# Mutating a minibinder against Protein C10

The target was Protein C10, from Mollusca.

Target sequence: MAAPLQHFSLQDCKNALSDVLDALKEGENFQRLEEAKISAGNDMLRTMQIVFPVATNIQMTVIERYGFPPDGEGIIRFTQAVKMYEKQDEEIQQLNHALKTLLIPSVTVVPSGPEQHNGS

Starting binder sequence: SLSEKMSEEERERILRMFREAMDQLKREYVKNGGKDREKYLKIFNDFLRELKYYLASADEDVDEEEVDEEADEYRDEFEDFIDKVLN

The predicted pose of the binder on its target:
């Protein structure tokens, strides 16, 4: 009867992680996130002030569908469940790694446009 | 282990980003003439809240007590700074 075992299964964990990743990479939530990144530019203060809360909010909204409160306690409980399941499942490890890569910015080479890119 | 090593690198990256943002916020407060103390404290407390979420994501073991102690140290540092500007 434990909530994570009955109401948040290993398969739910895969689905939730996939849904969070999709939300961060596409659709209206991705657009909100990209607009926040553009607004912040290279300014770390603005990044923490604007980008991080948008990313956190997207995560909260998605995991709410899986029964987690849409707030900081929900994120912490979701993270704990993910860490529990990733010890048992390589796909969850890979999904969680991808999520952390999106959530935790790193120094990256600025992408160059393709030579023949003419707008699309 | 390799997983623990990666988590510690992610944790260190998060802390470095947070410290850089905190230092920028201090500089902006000084540039603003030390005005709007409550606004800057709110911005900082929001940073601490986000820091906790990101650290939980990076740590192999989510230790809320250790995270809270680190946050309290940062809060004390920032409040000391705020109180000393133009005082």
């Amino acid at each position: 009867m434990a909530a994570p075992l009955q109401h948040f299964s290993l398969q739910d964990c895969k689905n939730a992680l996939s849904d969070v990743l999709d939300a961060l990479k596409e659709g209206e939530n991705f657009q909100r996130l990209e607009e926040a990144k553009i607004s912040a530019g290279n300014d770390m203060l603005r990044t923490m002030q604007i980008v991080f809360p948008v990313a956190t909010n997207i995560q909260m909204t998605v995991i709410e569908r899986y029964g987690f409160p849409p707030d900081g306690e929900g994120i912490i409980r979701f993270t704990q469940a993910v860490k529990m399941y990733e010890k048992q499942d390589e796909e969850i490890q890979q999904l969680n790694h991808a999520l952390k890569t999106l959530l935790i910015p790193s120094v990256t080479v600025v992408p160059s446009g393709p030579e023949q890119h003419n707008g699309s | 282990s390799l997983s623990e090593k990666m988590s510690e690198e992610e944790r260190e990256r998060i802390l470095r980003m947070f410290r850089e943002a905190m230092d920028q916020l201090k500089r902006e407060y000084v540039k603003n003439g030390g005005k709007d103390r409550e606004k800057y404290l709110k911005i900082f407390n929001d940073f601490l809240r986000e820091l906790k979420y990101y650290l939980a994501s990076a740590d192999e073991d989510v230790d809320e007590e250790e995270v809270d102690e680190e946050a309290d140290e940062y809060r004390d540092e920032f409040e000391d700074f705020i109180d000393k500007v133009l005082n």

All structures and binding outcomes here came from computational prediction rather than measurement.

## Design 1

The mutation p.Glu50Ile left a much weaker predicted binder. Glu50, in the binder's second helix, had packed against target Phe52 and Pro53 and hydrogen-bonded to Thr56. Isoleucine cannot form that bond, which may explain why no reliable complex emerged.

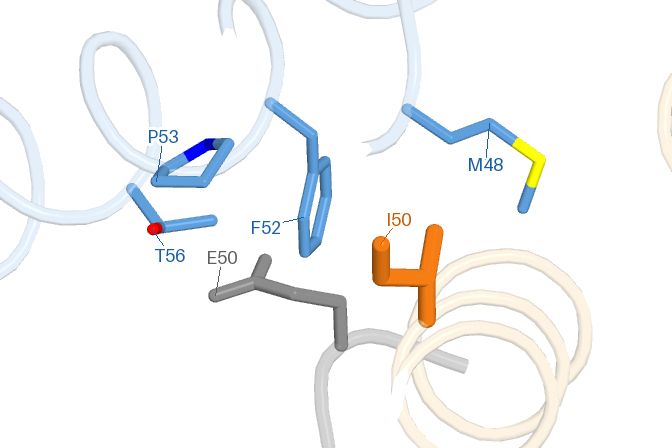
The p.Glu50Ile site near target Phe52, Pro53 and Thr56, with the old side chain gray, the new one orange and target residues blue. Dashes in these pictures mark polar contacts in a single prediction; the text follows the consensus of the predictions, so the two can differ.

## Design 2

The predicted outcome of p.Tyr54Ser was a large loss of binding. In the second helix, Tyr54 had lain against target Phe52, Leu103 and Ile104, hydrogen-bonding to the Leu103 backbone. Serine was probably too small and polar for this hydrophobic patch, and the binder's placement became uncertain.

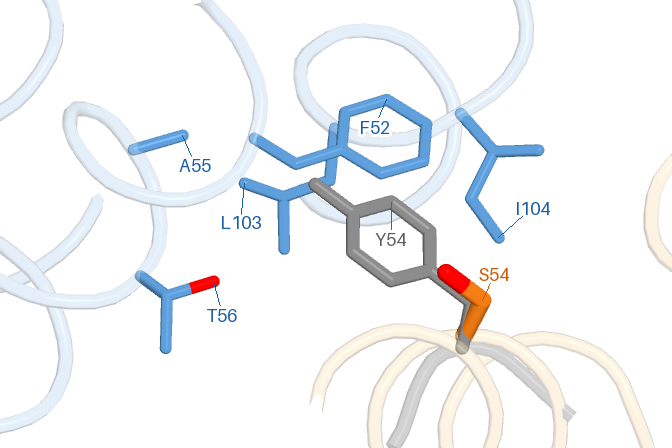
The p.Tyr54Ser site beside target Phe52, Leu103 and Ile104.

## Design 3

When p.Met6Glu was modeled, the complex was stabilized, making this the best design so far. Both side chains at this first-helix position only grazed target His97. Elsewhere, binder Glu64 gained packing on target Ile76, while binder Glu28 lost its salt bridge to target Arg46. These contacts did not clearly explain the gain.

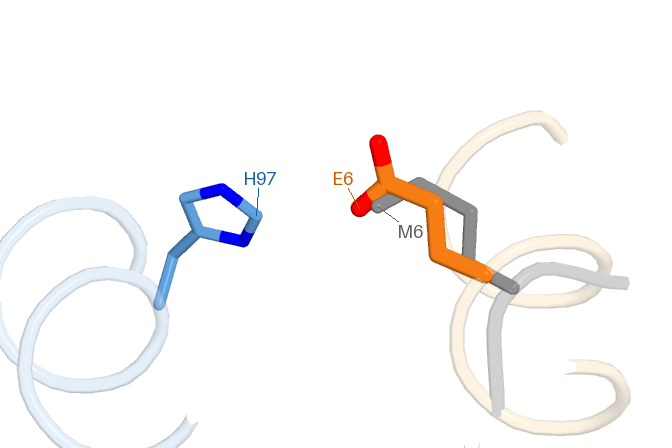
The p.Met6Glu site near target His97.

## Design 4

With p.Phe18Asp and p.Glu60Leu, the binder was predicted to grip far worse, and no dependable pose was found. Replacing loop residue Glu60 removed a like charge near target Glu86, but replacing first-helix Phe18 put a charge where a ring had packed on target Met48. The latter seemed the likelier problem, though neither was tested alone.

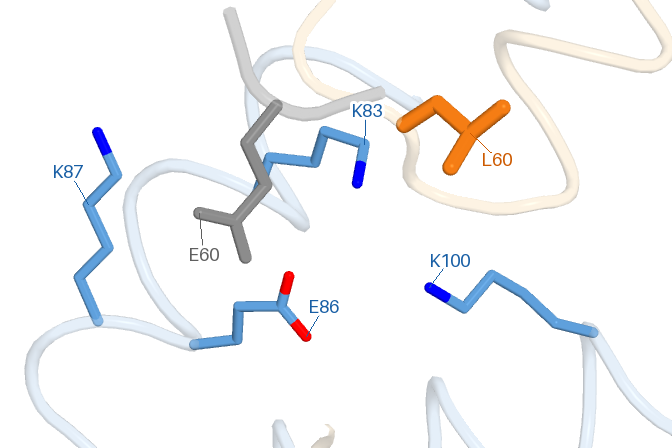
The p.Glu60Leu site near target Lys83, Glu86 and Lys87, with the variant laid onto the earlier design's pose.

## Design 5

Should p.Ala21Pro and p.Glu50Asp be made, the prediction indicated, recognition would deteriorate sharply. Binder Pro21 kept alanine's contacts with target Met44 and Met48 and added Leu45, but proline tends to distort helices, and other first-helix contacts disappeared. The shorter binder Asp50 retained the bond to target Thr56 but lost Pro53. Either mutation could have been responsible.

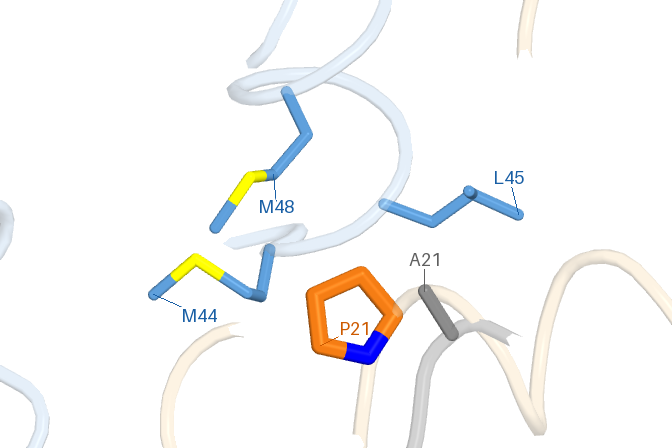
The p.Ala21Pro site against target Met44, Leu45 and Met48.

## Design 6

The mutation p.Tyr54Leu left a weaker predicted binder. Leucine still packed on target Phe52 and Ile104 but no longer reached Leu103, and binder Glu64 lost contact with target Ile76. The smaller penalty than with serine suggested that hydrophobic bulk mattered here.

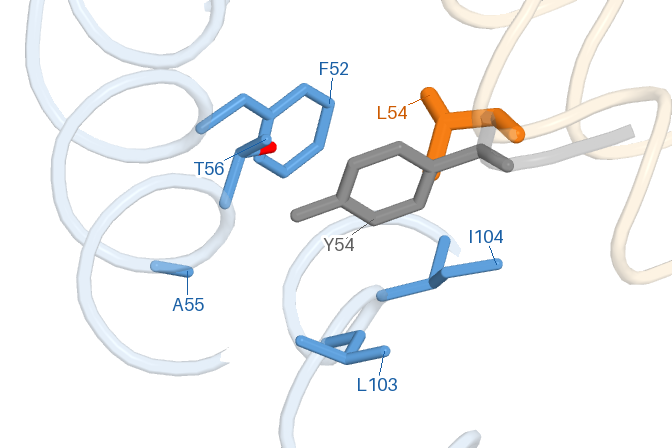
The p.Tyr54Leu site beside target Phe52, Leu103 and Ile104.

## Design 7

The outcome of p.Ala58Arg was a large predicted loss of binding, with no trustworthy pose. At the end of the second helix, Ala58 had only brushed target Lys100 and Ile104. Arginine may have been too bulky there, and would also have brought positive charge near the lysine.

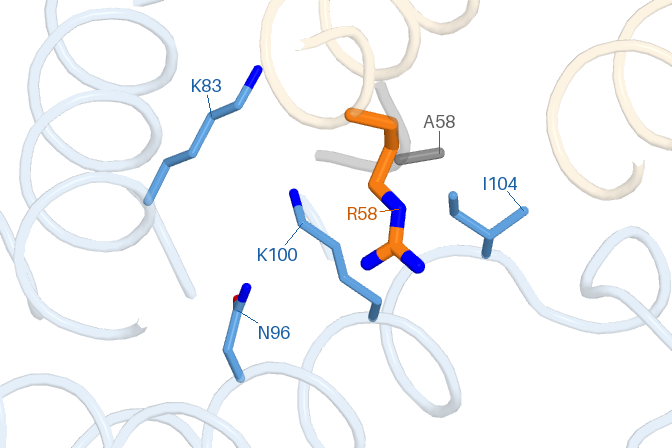
The p.Ala58Arg site near target Lys100 and Ile104.

## Design 8

When p.Glu50Thr and p.Ala58Leu were modeled, the complex was strongly destabilized and its arrangement became uncertain. Threonine may have been too short to reproduce glutamate's contacts with target Phe52, Pro53 and Thr56, while leucine may have crowded the space near target Lys100. Their effects could not be separated.

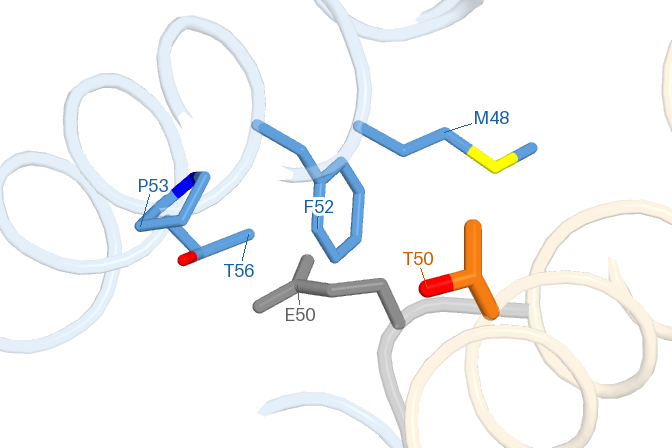
The p.Glu50Thr site near target Phe52, Pro53 and Thr56.

## Design 9

With p.Ala56Glu, the binder's predicted grip was far worse. Second-helix Ala56 had made only glancing contact with target Thr79 and Lys83. Although glutamate could in principle pair with that lysine, no convincing complex formed, perhaps because the larger, charged side chain did not fit.

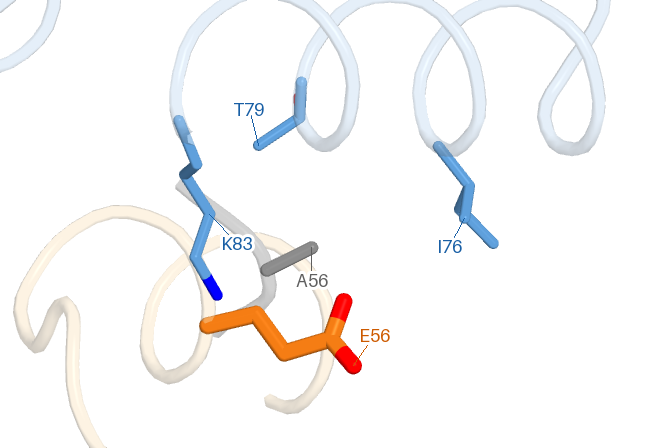
The p.Ala56Glu site near target Ile76, Thr79 and Lys83.

## Design 10

Should p.Glu50Ile be made alongside Glu6, recognition was again expected to deteriorate sharply. This time a pose emerged: isoleucine kept target Phe52 but lost Pro53 and the hydrogen bond to Thr56. A new backbone bond from binder Ser57 to target Lys100 evidently did not compensate.

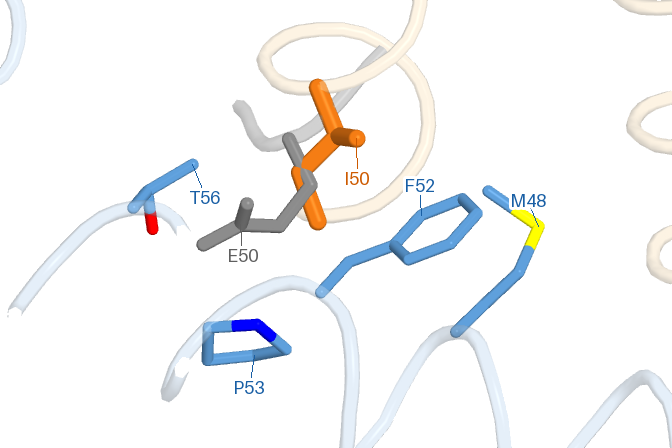
The p.Glu50Ile site with target Met48, Phe52, Pro53 and Thr56.

## Design 11

Together, p.Phe47Met and p.Tyr54Leu left a stronger predicted binder, which became the best design so far. In the second helix, Met47 kept phenylalanine's packing on target Leu45 and Met48 but not Gln49, and Leu54 packed only on target Phe52. Binder Glu28 regained its salt bridge to target Arg46. Since Leu54 alone had hurt, the gain probably depended on Met47, by itself or in combination. Its flexibility may have let the helices settle better.

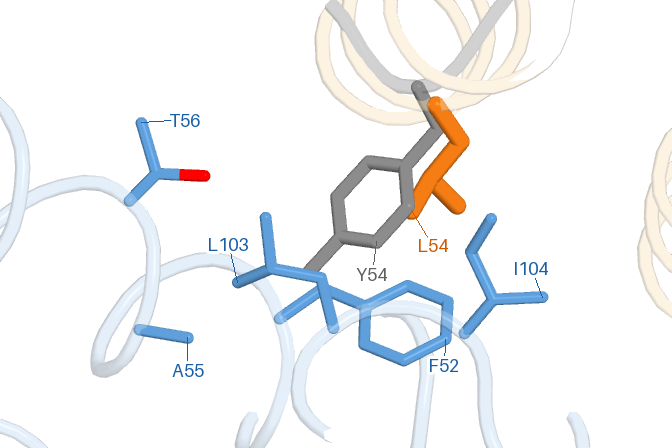
The p.Tyr54Leu site in the double mutant, with target Phe52, Leu103 and Ile104.

## Design 12

The predicted outcome of p.Arg13Glu with p.Ile14Ser was a loss of binding. In the first helix, Arg13 had lacked a steady partner, and glutamate merely skimmed target Ser106 and Val107. Serine gave up isoleucine's packing on target Ile104. Binder Ala56 gained target Ile76 while binder Val62 lost target Lys83, leaving the cause unclear.

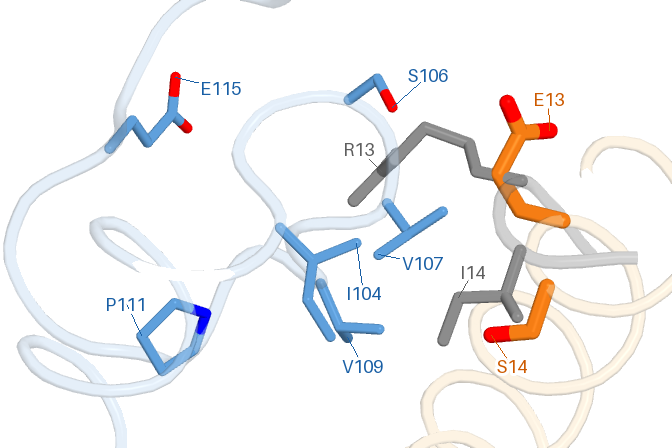
The p.Arg13Glu and p.Ile14Ser sites near target Ile104, Ser106 and Val107.

## Design 13

When p.Arg13His was modeled, the complex's stability was essentially unaffected. Unlike arginine, histidine hydrogen-bonded to the backbone of target Pro105 and packed on Val107. Contacts at this edge of the site apparently added little, and Arg13 was retained.

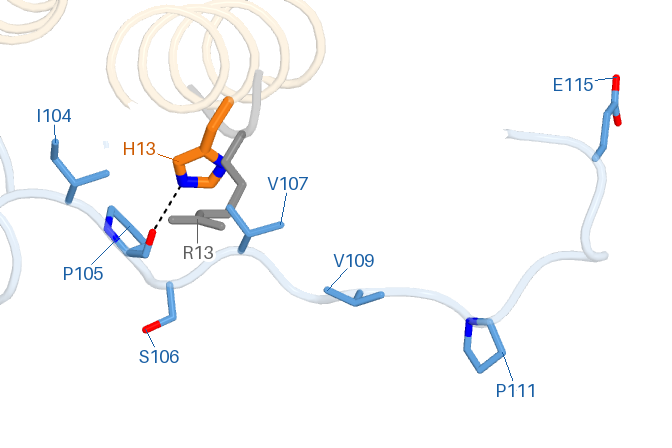
The p.Arg13His site beside target Pro105 and Val107.

## Design 14

With p.Ile14Ser alone, the binder was predicted to grip about the same, and the mutation was not kept. Packing on target Ile104 vanished, while binder Ser57 gained a backbone bond to target Lys100. The loss in design 12 therefore probably came from Glu13 or from the pairing.

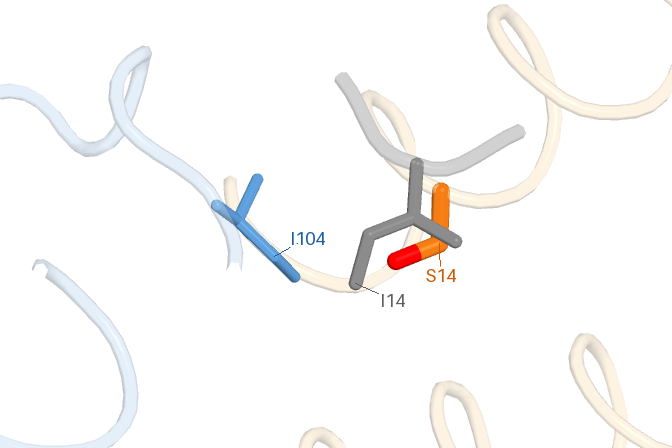
The p.Ile14Ser site near target Ile104.

## Design 15

Should p.Ser57Leu be made, recognition was predicted to improve, and this became the best design so far. Leucine preserved this second-helix position's backbone hydrogen bond to target Lys83 and added packing on Lys100, Leu103 and Ile104. It plausibly covered hydrophobic surface left open when binder Tyr54 became leucine. Binder Arg13 also engaged target Pro105 and Ser106, although binder Tyr53 lost target Met60.

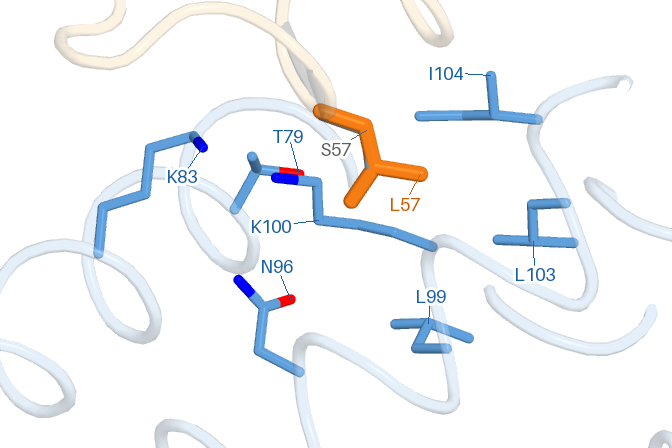
The p.Ser57Leu site among target Lys83, Lys100, Leu103 and Ile104.

## Design 16

The mutations p.Met17Ile and p.Ala21Ile left a much weaker predicted binder. First-helix Met17 had spanned target Met44, Met48, Phe52 and Pro105, whereas isoleucine reached only Pro105. Binder Ile21 kept alanine's partners, target Met44, Leu45 and Met48, but with more bulk. Lost reach, crowding or both may have been responsible.

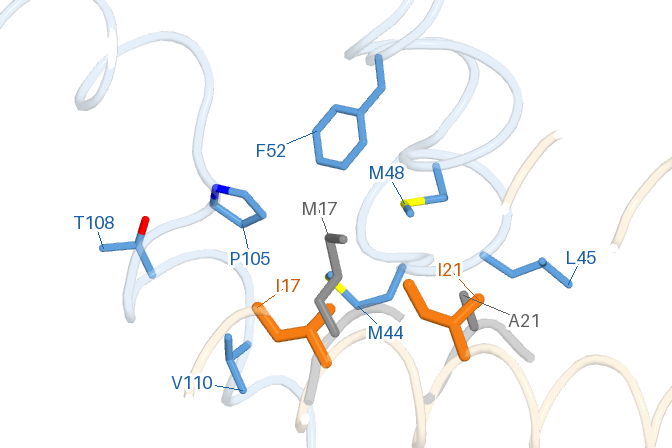
The p.Met17Ile and p.Ala21Ile sites with target Met44, Leu45, Met48, Phe52 and Pro105.

## Design 17

The outcome of p.Ser3Arg with p.Ala71Leu was no real change in predicted binding, and neither was kept. Near the binder's N-terminus, Arg3 formed a salt bridge to target Glu86 where serine had made no steady contact. Position 71, in the third helix, stayed clear of the target. Binder Tyr53 traded target Thr56 and Gly72 for Gln59 and Leu103.

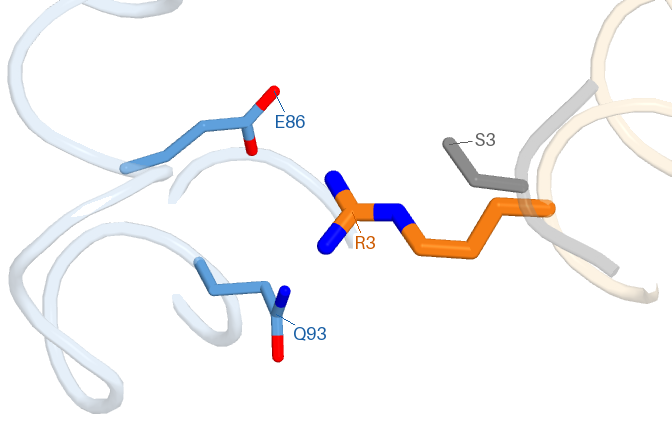
The p.Ser3Arg site near target Glu86 and Gln93.

## Design 18

When p.Ser3Arg was modeled alone, the complex was about as stable as before, so Ser3 stayed. Arginine now scarcely reached target Glu86, suggesting that the salt bridge was a loose, peripheral one.

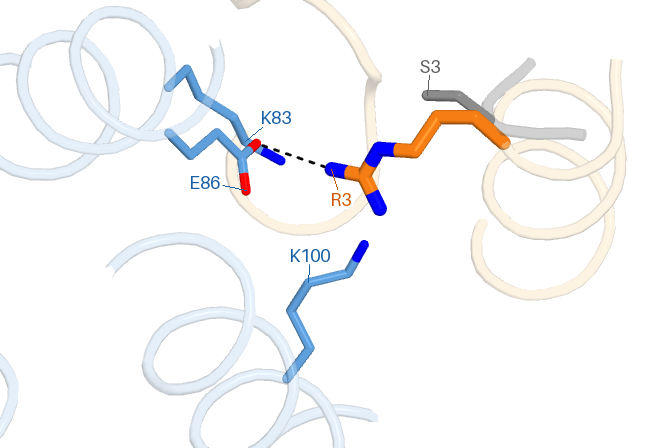
The p.Ser3Arg site with target Lys83, Glu86 and Lys100.

## Design 19

With p.Ile43Thr, the binder's predicted grip was about the same, and the mutation was not adopted. Both branched side chains packed on target Gln49 from the second helix, so this polar neighbor apparently tolerated either.

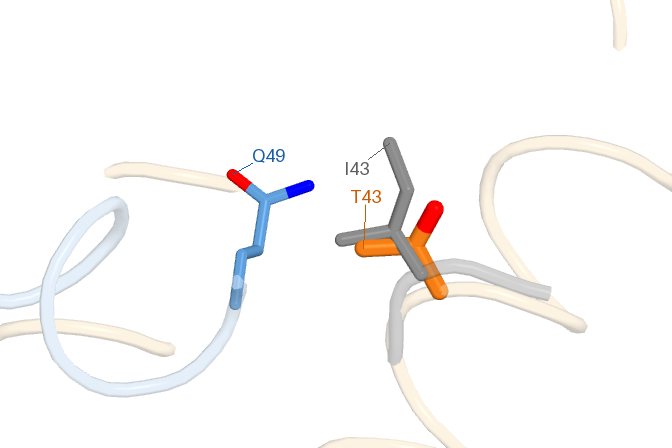
The p.Ile43Thr site beside target Gln49.

## What the predictions favored

The best design overall was design 15, carrying p.Met6Glu, p.Phe47Met, p.Tyr54Leu and p.Ser57Leu. Its interface was modeled with confidence, and its predicted binding was far better than the starting binder's.

Final binder sequence: SLSEKESEEERERILRMFREAMDQLKREYVKNGGKDREKYLKIFNDMLRELKYLLALADEDVDEEEVDEEADEYRDEFEDFIDKVLN

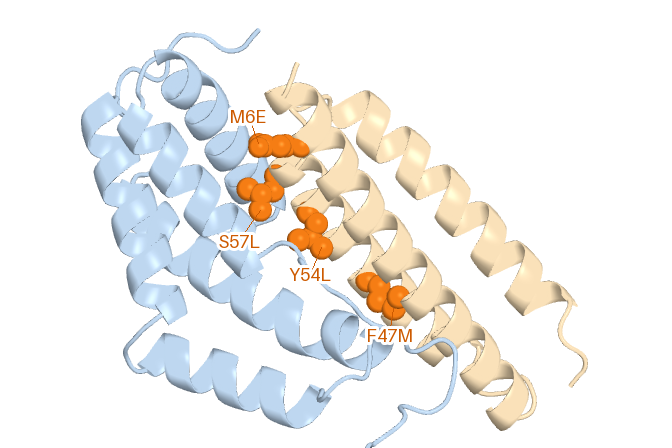
The final complex, with the target pale blue, the binder pale orange and side chains that differ from the start as orange spheres.

The predictions favored hydrophobic coverage of two adjoining target patches. Binder Met17, Phe18, Ala21, Leu25 and Met47 covered target Met44, Leu45 and Met48, while binder Leu54 and Leu57 covered target Phe52, Leu103 and Ile104. Position 54 needed a sizeable hydrophobic side chain, with leucine favored over tyrosine only when introduced with Met47. Position 57 preferred leucine to serine.

Binder position 50 favored glutamate, long enough to pack on target Phe52 and Pro53 and able to hydrogen-bond to Thr56. Glutamate also helped at binder position 6, for unclear reasons. The substitutions Arg3, His13, Ser14 and Thr43 made little difference individually.

The predictions argued against isoleucine at binder position 50, serine at 54, and large charged replacements for Ala56 or Ala58. Disturbing Met17, Phe18 or Ala21 also looked risky, although those positions were only changed in pairs of mutations.